Designing a minibinder against ribosomal protein S12

The target is the 40S ribosomal protein S12 from Synchytrium.

Target sequence: MADEHEEVGEDVVEVAADAPAGPMSVEDALQEVLKKALVHDGLARGLRECVKALDRRQAHLCVLIETCTEKEYVKLVEALCKEHNINLIKYSDAKKLGEWVGLCKIDKEGNARKVVGCSCVVVKDFGEESEAKNILLDYVSNK

Starting binder sequence: WSELELMFVRLMARAAYYLDDKELILVMKYYREKDPKKIRKILRKGMPKDIKKLAEEFLENMERQ

A model of the two together, with the target as the first chain:
């Protein structure tokens, strides 16, 4: 009988192709997707911009902070995503989300400073294709 | 979603083209508080006729609840 621990072992792909270094978590994939979209100017951030993007069917993905205290806002976003068949991801850390979507100042060393929390962001354009995008979209499809 | 909730979603989607974040937050607040008079005050300014009609239909439904 095979040892159960060995079967759960990490089967990281070690092929020398242009594969990403090691397996990428869903959170890492989300970060990369948002950063690529930000560089491509493909994000909508904040209440007004996100609602407009969702309504205009310009959104491919929506990220919403699950601890948002505005229940009517959460219902609004959920309803628009459902109506337009838009993938919705709930996340828990408003400050990390804010950093990833550029609600911060970047110093000369490339470090984020003065990060503003973000409750909702919409991806209108993913930018360049990436393994992160594939991982993230697989995750939301299986959810 | 109830009929009223769907009308609210429609109204907010249209209002987002004309109201800023602070005004939209107030509409949501007054919807939660069930205060259509305050919502009507926010929606009086700068709104096209078709959006004002949608708003009145929503507010009438809200008052029946």
């Amino acid at each position: 009988m095979a040892d159960e621990h060995e079967e759960v072992g990490e089967d990281v792909v070690e092929v020398a192709a242009d594969a990403p270094a090691g397996p990428m978590s869903v959170e890492d994939a989300l970060q990369e997707v948002l950063k690529k979209a930000l560089v491509h100017d493909g994000l909508a951030r904040g209440l007004r911009e996100c609602v407009k993007a969702l309504d205009r069917r310009q959104a491919h993905l929506c990220v919403l902070i699950e601890t948002c205290t505005e229940k009517e806002y959460v219902k609004l976003v959920e309803a628009l995503c459902k109506e337009h068949n838009i993938n919705l991801i709930k996340y828990s850390d408003a400050k990390k989300l804010g950093e990833w979507v550029g609600l911060c100042k970047i110093d000369k060393e490339g470090n984020a400073r003065k990060v503003v929390g973000c409750s909702c962001v919409v991806v209108k354009d993913f930018g360049e294709e990436s393994e992160a995008k594939n991982i993230l979209l697989d995750y939301v499809s299986n959810k | 979603w109830s009929e009223l909730e769907l009308m609210f979603v429609r109204l907010m989607a249209r209002a987002a083209y004309y109201l800023d974040d602070k005004e939209l937050i107030l509409v949501m607040k007054y919807y939660r508080e069930k205060d259509p008079k305050k919502i009507r005050k926010i929606l009086r300014k700068g709104m096209p006729k078709d959006i004002k009609k949608l708003a009145e239909e929503f507010l009438e439904n809200m008052e029946r609840q």

All structures and changes in binding described here are computational predictions, and none has been checked by experiment.

The first mutant puts isoleucine in place of the binder's Asp20, a loop residue that grazes the target's Arg48, and lysine in place of Met28, which lies against the target's Leu47, Glu72 and Tyr73. It is predicted to bind far worse than its parent, the starting design, and has no reliable placement on the target. Burying a charge beside leucine and tyrosine could be costly, though the loop mutation may also contribute.

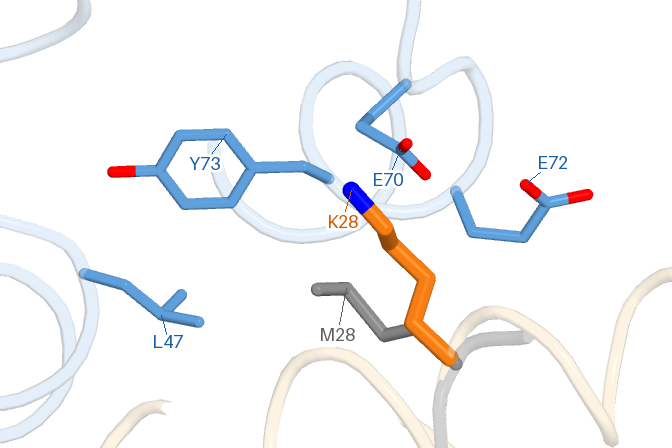
Lysine in place of Met28, overlaid on the parent's pose near the target's Leu47, Glu72 and Tyr73, with the old side chain gray, the new one orange and target residues blue. Each close-up shows one of several predicted models, with close polar atoms joined by dashes; the description keeps to bonds found in a majority of the models.

Next come two mutations in the binder's second helix: glutamine in place of Leu24, which rests on the target's Leu47 and Arg48, and phenylalanine in place of Arg32, which forms salt bridges with the target's Glu70 and Glu72. By the model, this mutant is much less likely to bind. Its position is uncertain, but the chemistry suggests two losses, a hydrophobic contact and a charge pair.

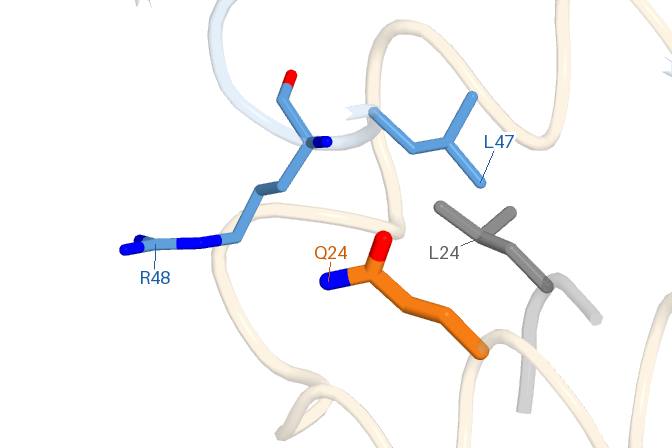
Glutamine in place of Leu24, beside the target's Leu47 and Arg48.

Another mutant has tyrosine in place of both Arg10 and Arg32. In the parent, Arg10 pairs with the target's Glu83, and Arg32 with Glu70 and Glu72. The mutations are expected to reduce affinity greatly, and no dependable complex emerges. Tyrosine can donate a hydrogen bond, but it lacks the positive charge that probably suits these glutamates.

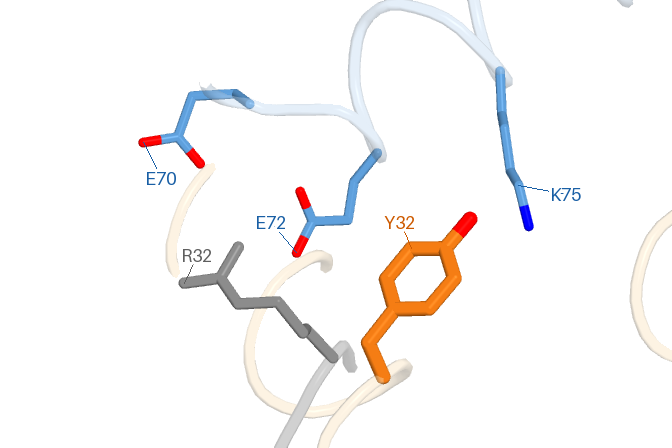
Tyrosine in place of Arg32, near the target's Glu70, Glu72 and Lys75.

Aspartate in place of Leu24 is then combined with leucine in place of Arg32, again altering the contacts with the target's Leu47 and Arg48 and with its two glutamates. Predicted binding is far worse, with no settled pose. The likely problem is a double mismatch: a charge faces a hydrophobic residue, and a hydrocarbon faces an acidic patch.

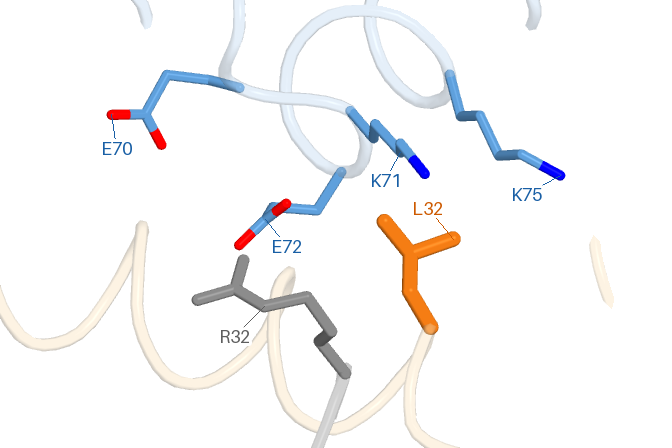
Leucine in place of Arg32, near the target's Glu70 and Glu72.

The next mutant carries phenylalanine in place of Leu19, whose backbone hydrogen-bonds to the target's Arg48, and valine in place of Leu24, which touches Leu47 and Arg48. It is much less likely to bind, by the model, and cannot be placed with confidence. Both mutations preserve hydrophobicity, so shape may matter. Valine might fall short of the target, or the ring might disturb the loop.

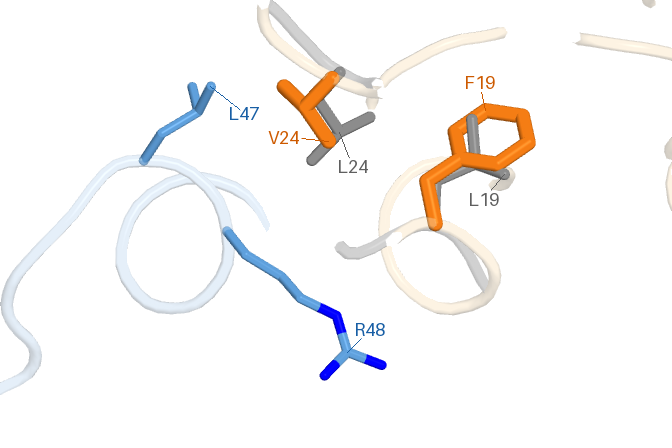
Valine in place of Leu24 and phenylalanine in place of Leu19, overlaid on the parent's pose by the target's Leu47 and Arg48.

Now tyrosine goes in place of Ala13, which sits against the target's Asp55 from the binder's first helix, and glutamate in place of the salt-bridging Arg32. A large reduction in affinity is expected, and the binding geometry is unresolved. Glutamate would presumably be repelled by the target's Glu70 and Glu72, while tyrosine may be too big for alanine's space.

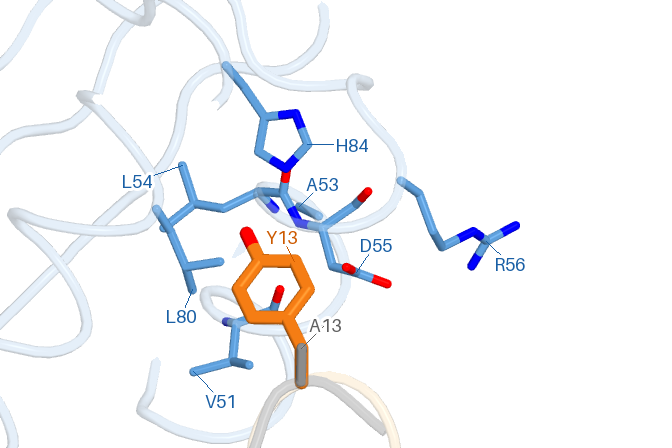
Tyrosine in place of Ala13, overlaid on the parent's pose among the target's Val51, Asp55 and Leu80.

The same two positions, facing the target's Asp55 and its glutamate pair, next receive threonine in place of Ala13 and tyrosine in place of Arg32. This mutant is predicted to bind worse. Thr13 keeps the Asp55 contact, but Tyr32 only brushes Glu72, and the binder's Trp1 leaves the target's Glu78 and Lys82. The missing salt bridges are the likeliest cause.

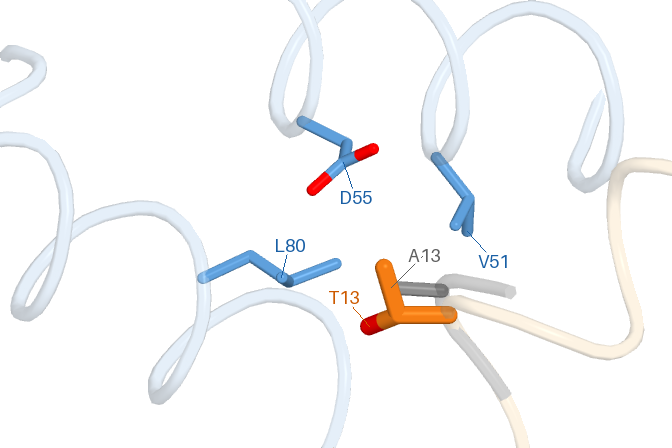
Threonine in place of Ala13, with the target's Val51, Asp55 and Leu80.

Glutamine in place of Trp1 accompanies phenylalanine in place of Met28. The tryptophan lies along the target's Glu78, Ala79 and Lys82, and the methionine against Leu47, Glu72 and Tyr73. The pair is expected to enhance affinity, and this mutant becomes the parent. Gln1 makes no lasting contact. Phe28 meets Glu72 and Tyr73, while the binder's Asp21 and Ile25 pick up Leu47. The binder's Val9 loses the target's Leu80, and Ala13 loosens from Asp55. A rigid ring may seat the second helix more snugly, although neither mutation is tested alone.

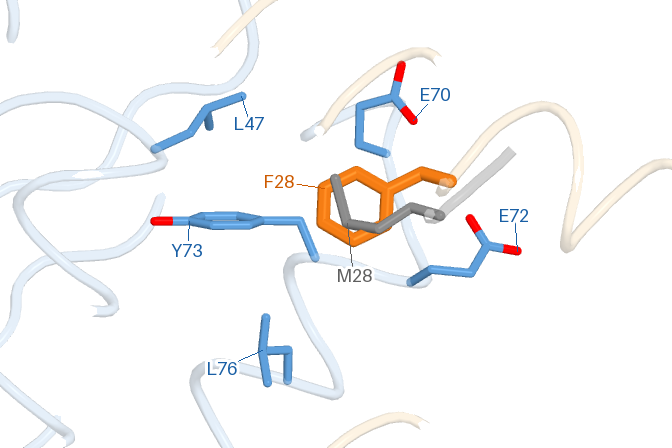
Phenylalanine in place of Met28, near the target's Leu47, Glu72 and Tyr73.

On this parent, isoleucine goes in place of Val9, which contacts the target's Leu76 and Ala79, and glycine in place of Leu19, a backbone partner of Arg48. The model makes binding far less likely and offers no trustworthy pose. Glycine can still form backbone hydrogen bonds, but its flexibility may loosen the loop. Crowding by isoleucine is also possible.

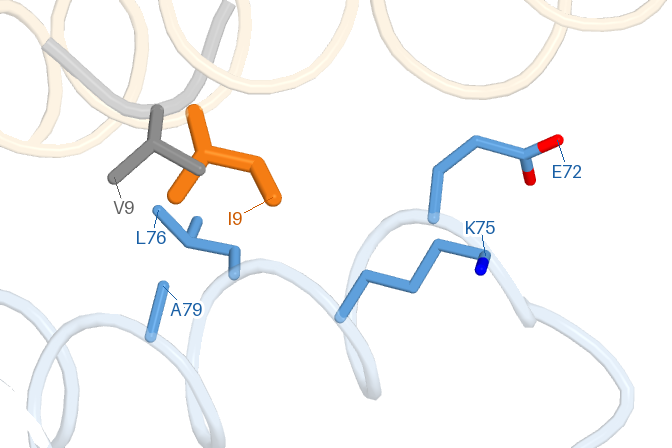
Isoleucine in place of Val9, overlaid on the parent's pose near the target's Leu76 and Ala79.

The following mutant has methionine in place of Ala16 and asparagine in place of Ile25. Ala16 touches the target's Val51 and hydrogen-bonds through its backbone to Arg48, while Ile25 covers Leu47. It is predicted to bind far worse. Met16 keeps alanine's contacts and also leans on Arg48, but Asn25 merely skims the target's Tyr73. The binder's Tyr17 loses its hydrogen bonds to Arg48 and Asp55, and Asp21 leaves Leu47. These losses apparently outweigh gains along the first helix, including contacts with the target's Leu80 and Glu83.

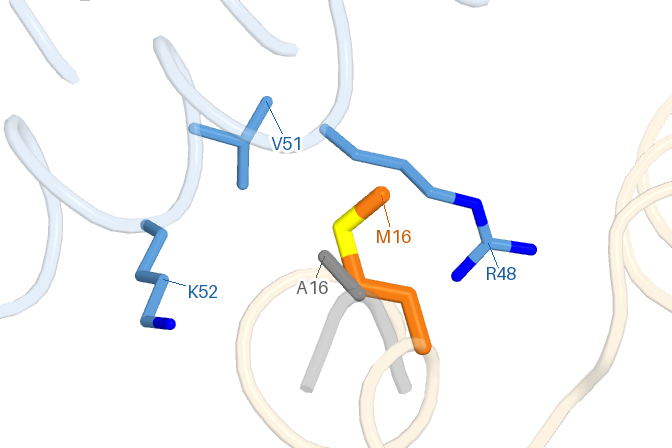
Methionine in place of Ala16, beside the target's Arg48, Val51 and Lys52.

Serine in place of Phe8 and valine in place of Phe28 exchange two rings that meet the target's Glu72, the latter also touching Tyr73. The mutations are expected to reduce affinity sharply. No pose is convincing, perhaps because the smaller side chains leave a gap where the two helices meet the target.

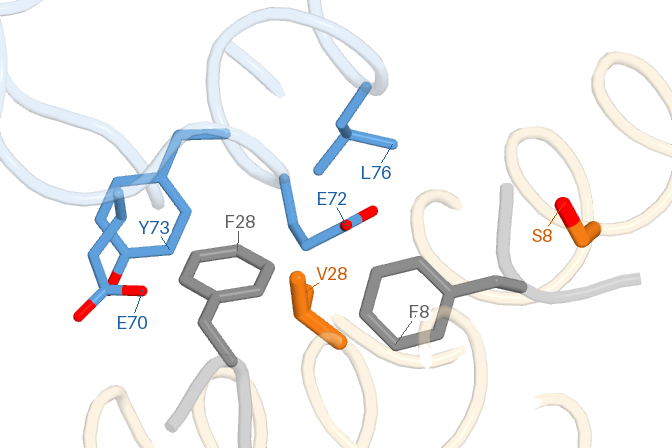
Valine in place of Phe28 and serine in place of Phe8, near the target's Glu72, Tyr73 and Leu76.

Methionine in place of Leu24 is paired with lysine in place of Ile25. Both original residues contact the target's Leu47, and Leu24 also reaches Arg48. This mutant is less likely to bind, by the model. Met24 retains only Arg48, while Lys25 still lies against Leu47. Flexible chains, one of them charged, probably cover that leucine less well than the branched originals.

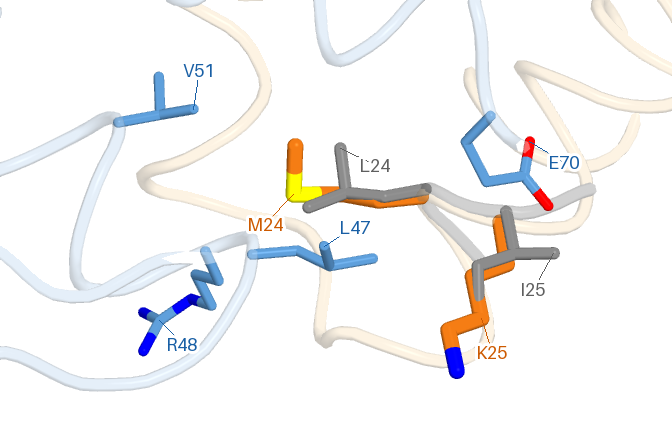
Methionine in place of Leu24 and lysine in place of Ile25, by the target's Leu47, Arg48 and Glu70.

Lysine in place of Ile25, the neighbor of the target's Leu47, now comes with tyrosine in place of Arg32, the partner of Glu70 and Glu72. Predicted binding is worse. The binder shifts, with Lys25 forming a salt bridge to Glu70 and touching Glu72, and Tyr32 just grazing the target's Lys75. The first helix gains contacts but loses those from Val9 to the target's Leu76 and from Ala16 to Val51, along with Tyr17's hydrogen bond to Asp55. Lysine seems to take over part of arginine's role at the expense of the original fit.

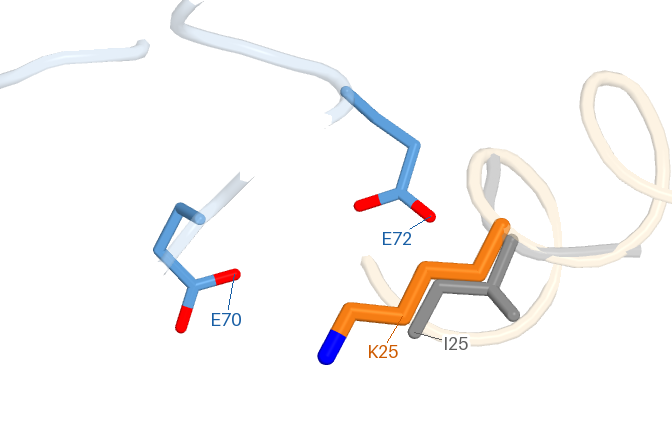
Lysine in place of Ile25 near the target's Glu70 and Glu72, with the parent overlaid on the new pose.

Tyrosine in place of Phe8, which rests on the target's Glu72, is tried with leucine in place of Ala13, which lightly touches Val51, Asp55, Leu76 and Leu80. The mutant is predicted to bind much worse, and its placement is unreliable. Like the earlier tyrosine, leucine may overfill position 13, though the added hydroxyl at position 8 could share the blame.

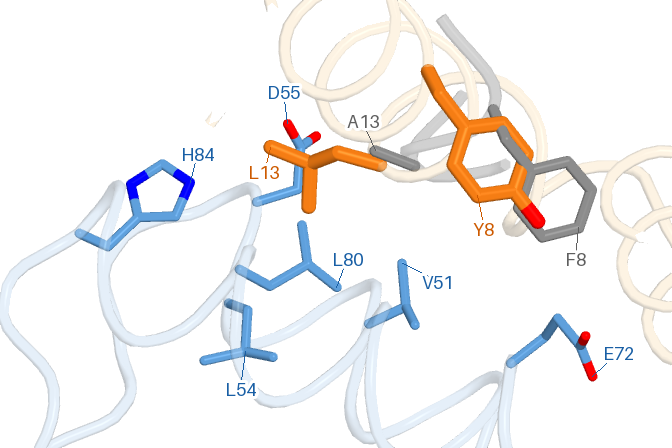
Leucine in place of Ala13 and tyrosine in place of Phe8, with the target's Val51, Asp55, Glu72 and Leu80.

Next, serine goes in place of Ala16, which contacts the target's Arg48 and Val51, and lysine in place of Asp21, which touches Leu47 and hydrogen-bonds to the backbone of Arg48. Affinity is expected to fall. The binder moves: Lys21 pairs with the target's Glu70, Ser16 only brushes Tyr73 and Leu76, and Tyr17 loses Lys52 and its hydrogen bond to Asp55. Lysine cannot accept a backbone hydrogen bond as aspartate does, which may help release the binder from Arg48.

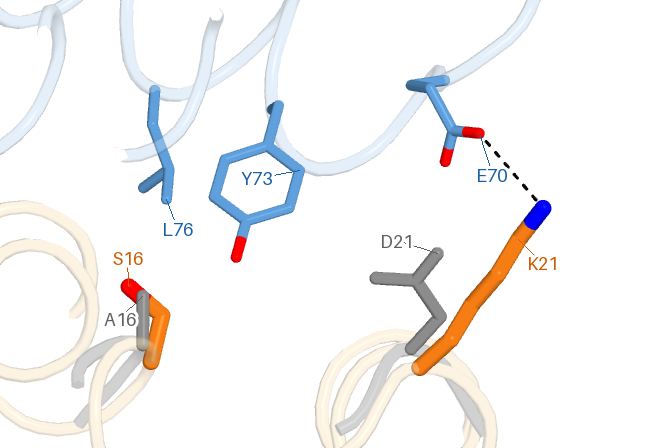
Serine in place of Ala16 and lysine in place of Asp21 near the target's Glu70, Tyr73 and Leu76, with the parent overlaid on the new pose.

Glycine in place of Arg14, a salt-bridge partner of the target's Asp55, is combined with serine in place of Asp21, which holds Leu47 and the Arg48 backbone. By the model, binding becomes far less likely. Gly14 has no stable contact, Ser21 scarcely reaches Arg48, and the binder's Arg32 lets go of Glu72. A few new contacts elsewhere do not seem to repay these polar losses, and glycine may also weaken the helix.

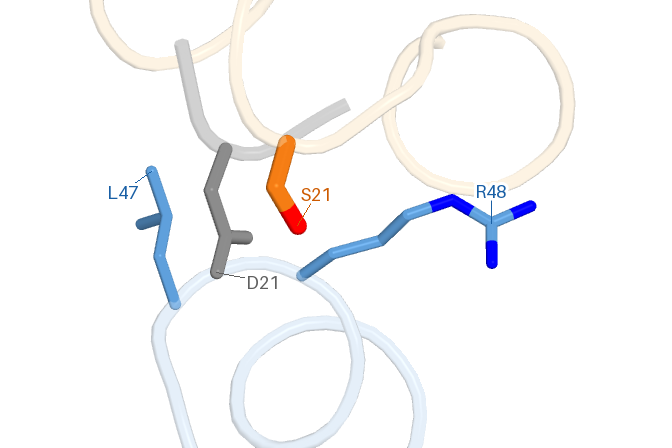
Serine in place of Asp21, beside the target's Leu47 and Arg48.

Another mutant takes threonine in place of Ala13, which sits loosely near the target's Val51, Asp55, Leu76 and Leu80, and leucine in place of Ile25, which touches Leu47. It is predicted to bind better and becomes the parent. Thr13 settles against Asp55, and Leu25 keeps Leu47 while also reaching Glu70. Each modest change plausibly fills a little space, though their shares cannot be separated. This also suggests that the earlier threonine mutant suffered mainly from losing Arg32.

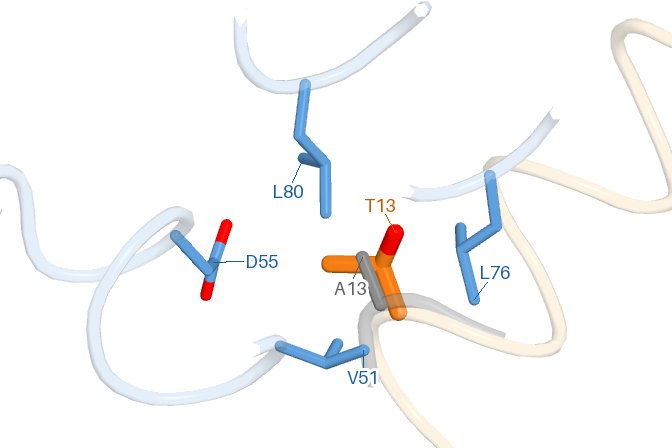
Threonine in place of Ala13, among the target's Val51, Asp55, Leu76 and Leu80.

Tyrosine in place of Arg32, still paired with the target's Glu70 and Glu72, is then joined by methionine in place of Leu43, a third-helix residue away from the interface. The mutations are expected to reduce affinity, so the parent stays. Neither new residue holds on to the target, though the binder's Phe28 gains Leu76. Since position 43 makes no steady contact either way, the lost salt bridges are the probable explanation.

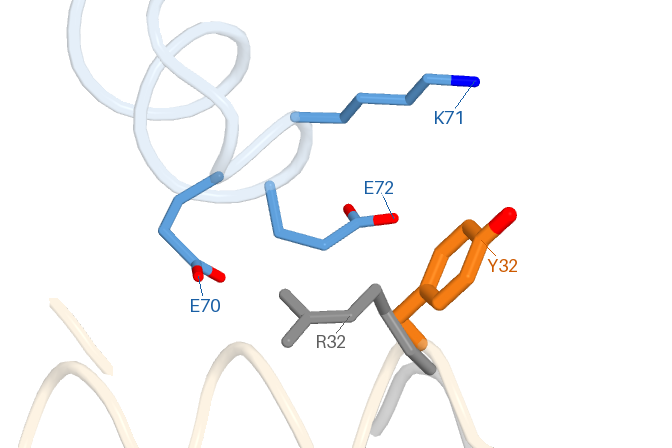
Tyrosine in place of Arg32, near the target's Glu70, Lys71 and Glu72.

The best design overall therefore has glutamine in place of Trp1, threonine in place of Ala13, leucine in place of Ile25 and phenylalanine in place of Met28. It is predicted to bind far better than the starting design, with a confidently modelled interface.

Final binder sequence: QSELELMFVRLMTRAAYYLDDKELLLVFKYYREKDPKKIRKILRKGMPKDIKKLAEEFLENMERQ

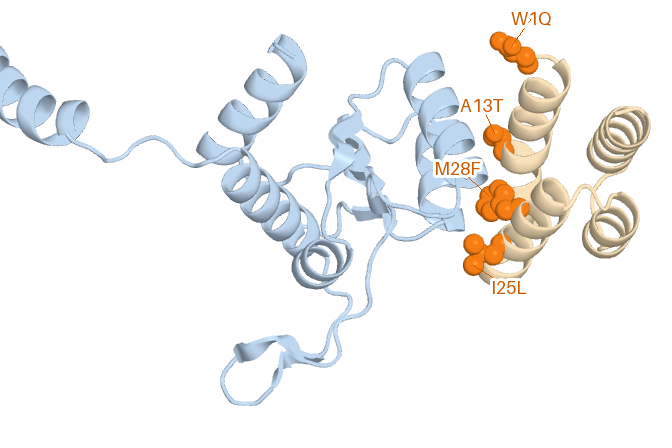
The whole final complex, with the target pale blue, the binder pale orange and the side chains that differ from the start as orange spheres.

For this target, the predictions favor a hydrophobic face on the binder's second helix, with polar contacts at either end. Leucines at 24 and 25 cover the target's Leu47, and Phe28 meets Glu72 and Tyr73, with Phe8 and Tyr31 also against Glu72. At one end, Arg32 pairs with the target's Glu70 and Glu72, and every mutant that replaces it is predicted to bind worse. At the other, the target's Arg48 hydrogen-bonds with the backbone of the binder's Ala16, Tyr17 and Leu19 and with the Asp21 side chain.

Along the first helix, the predictions favor compact residues: Val9 against the target's Leu76 and Ala79, Thr13 against Asp55 and Ala16 against Val51. The larger Tyr17 spans the target's Lys52 and Arg56 and hydrogen-bonds to Asp55, while the binder's Glu5 pairs with Lys75. Tryptophan at position 1 appears dispensable.

Because the mutations come in pairs, the warnings are inferences. The predictions argue against bulk at 13, polar or charged residues at 24, 25 and 28, shrinking the aromatic rings, glycine at 14 or 19, and giving up Asp21 or Arg32, even for a new salt bridge.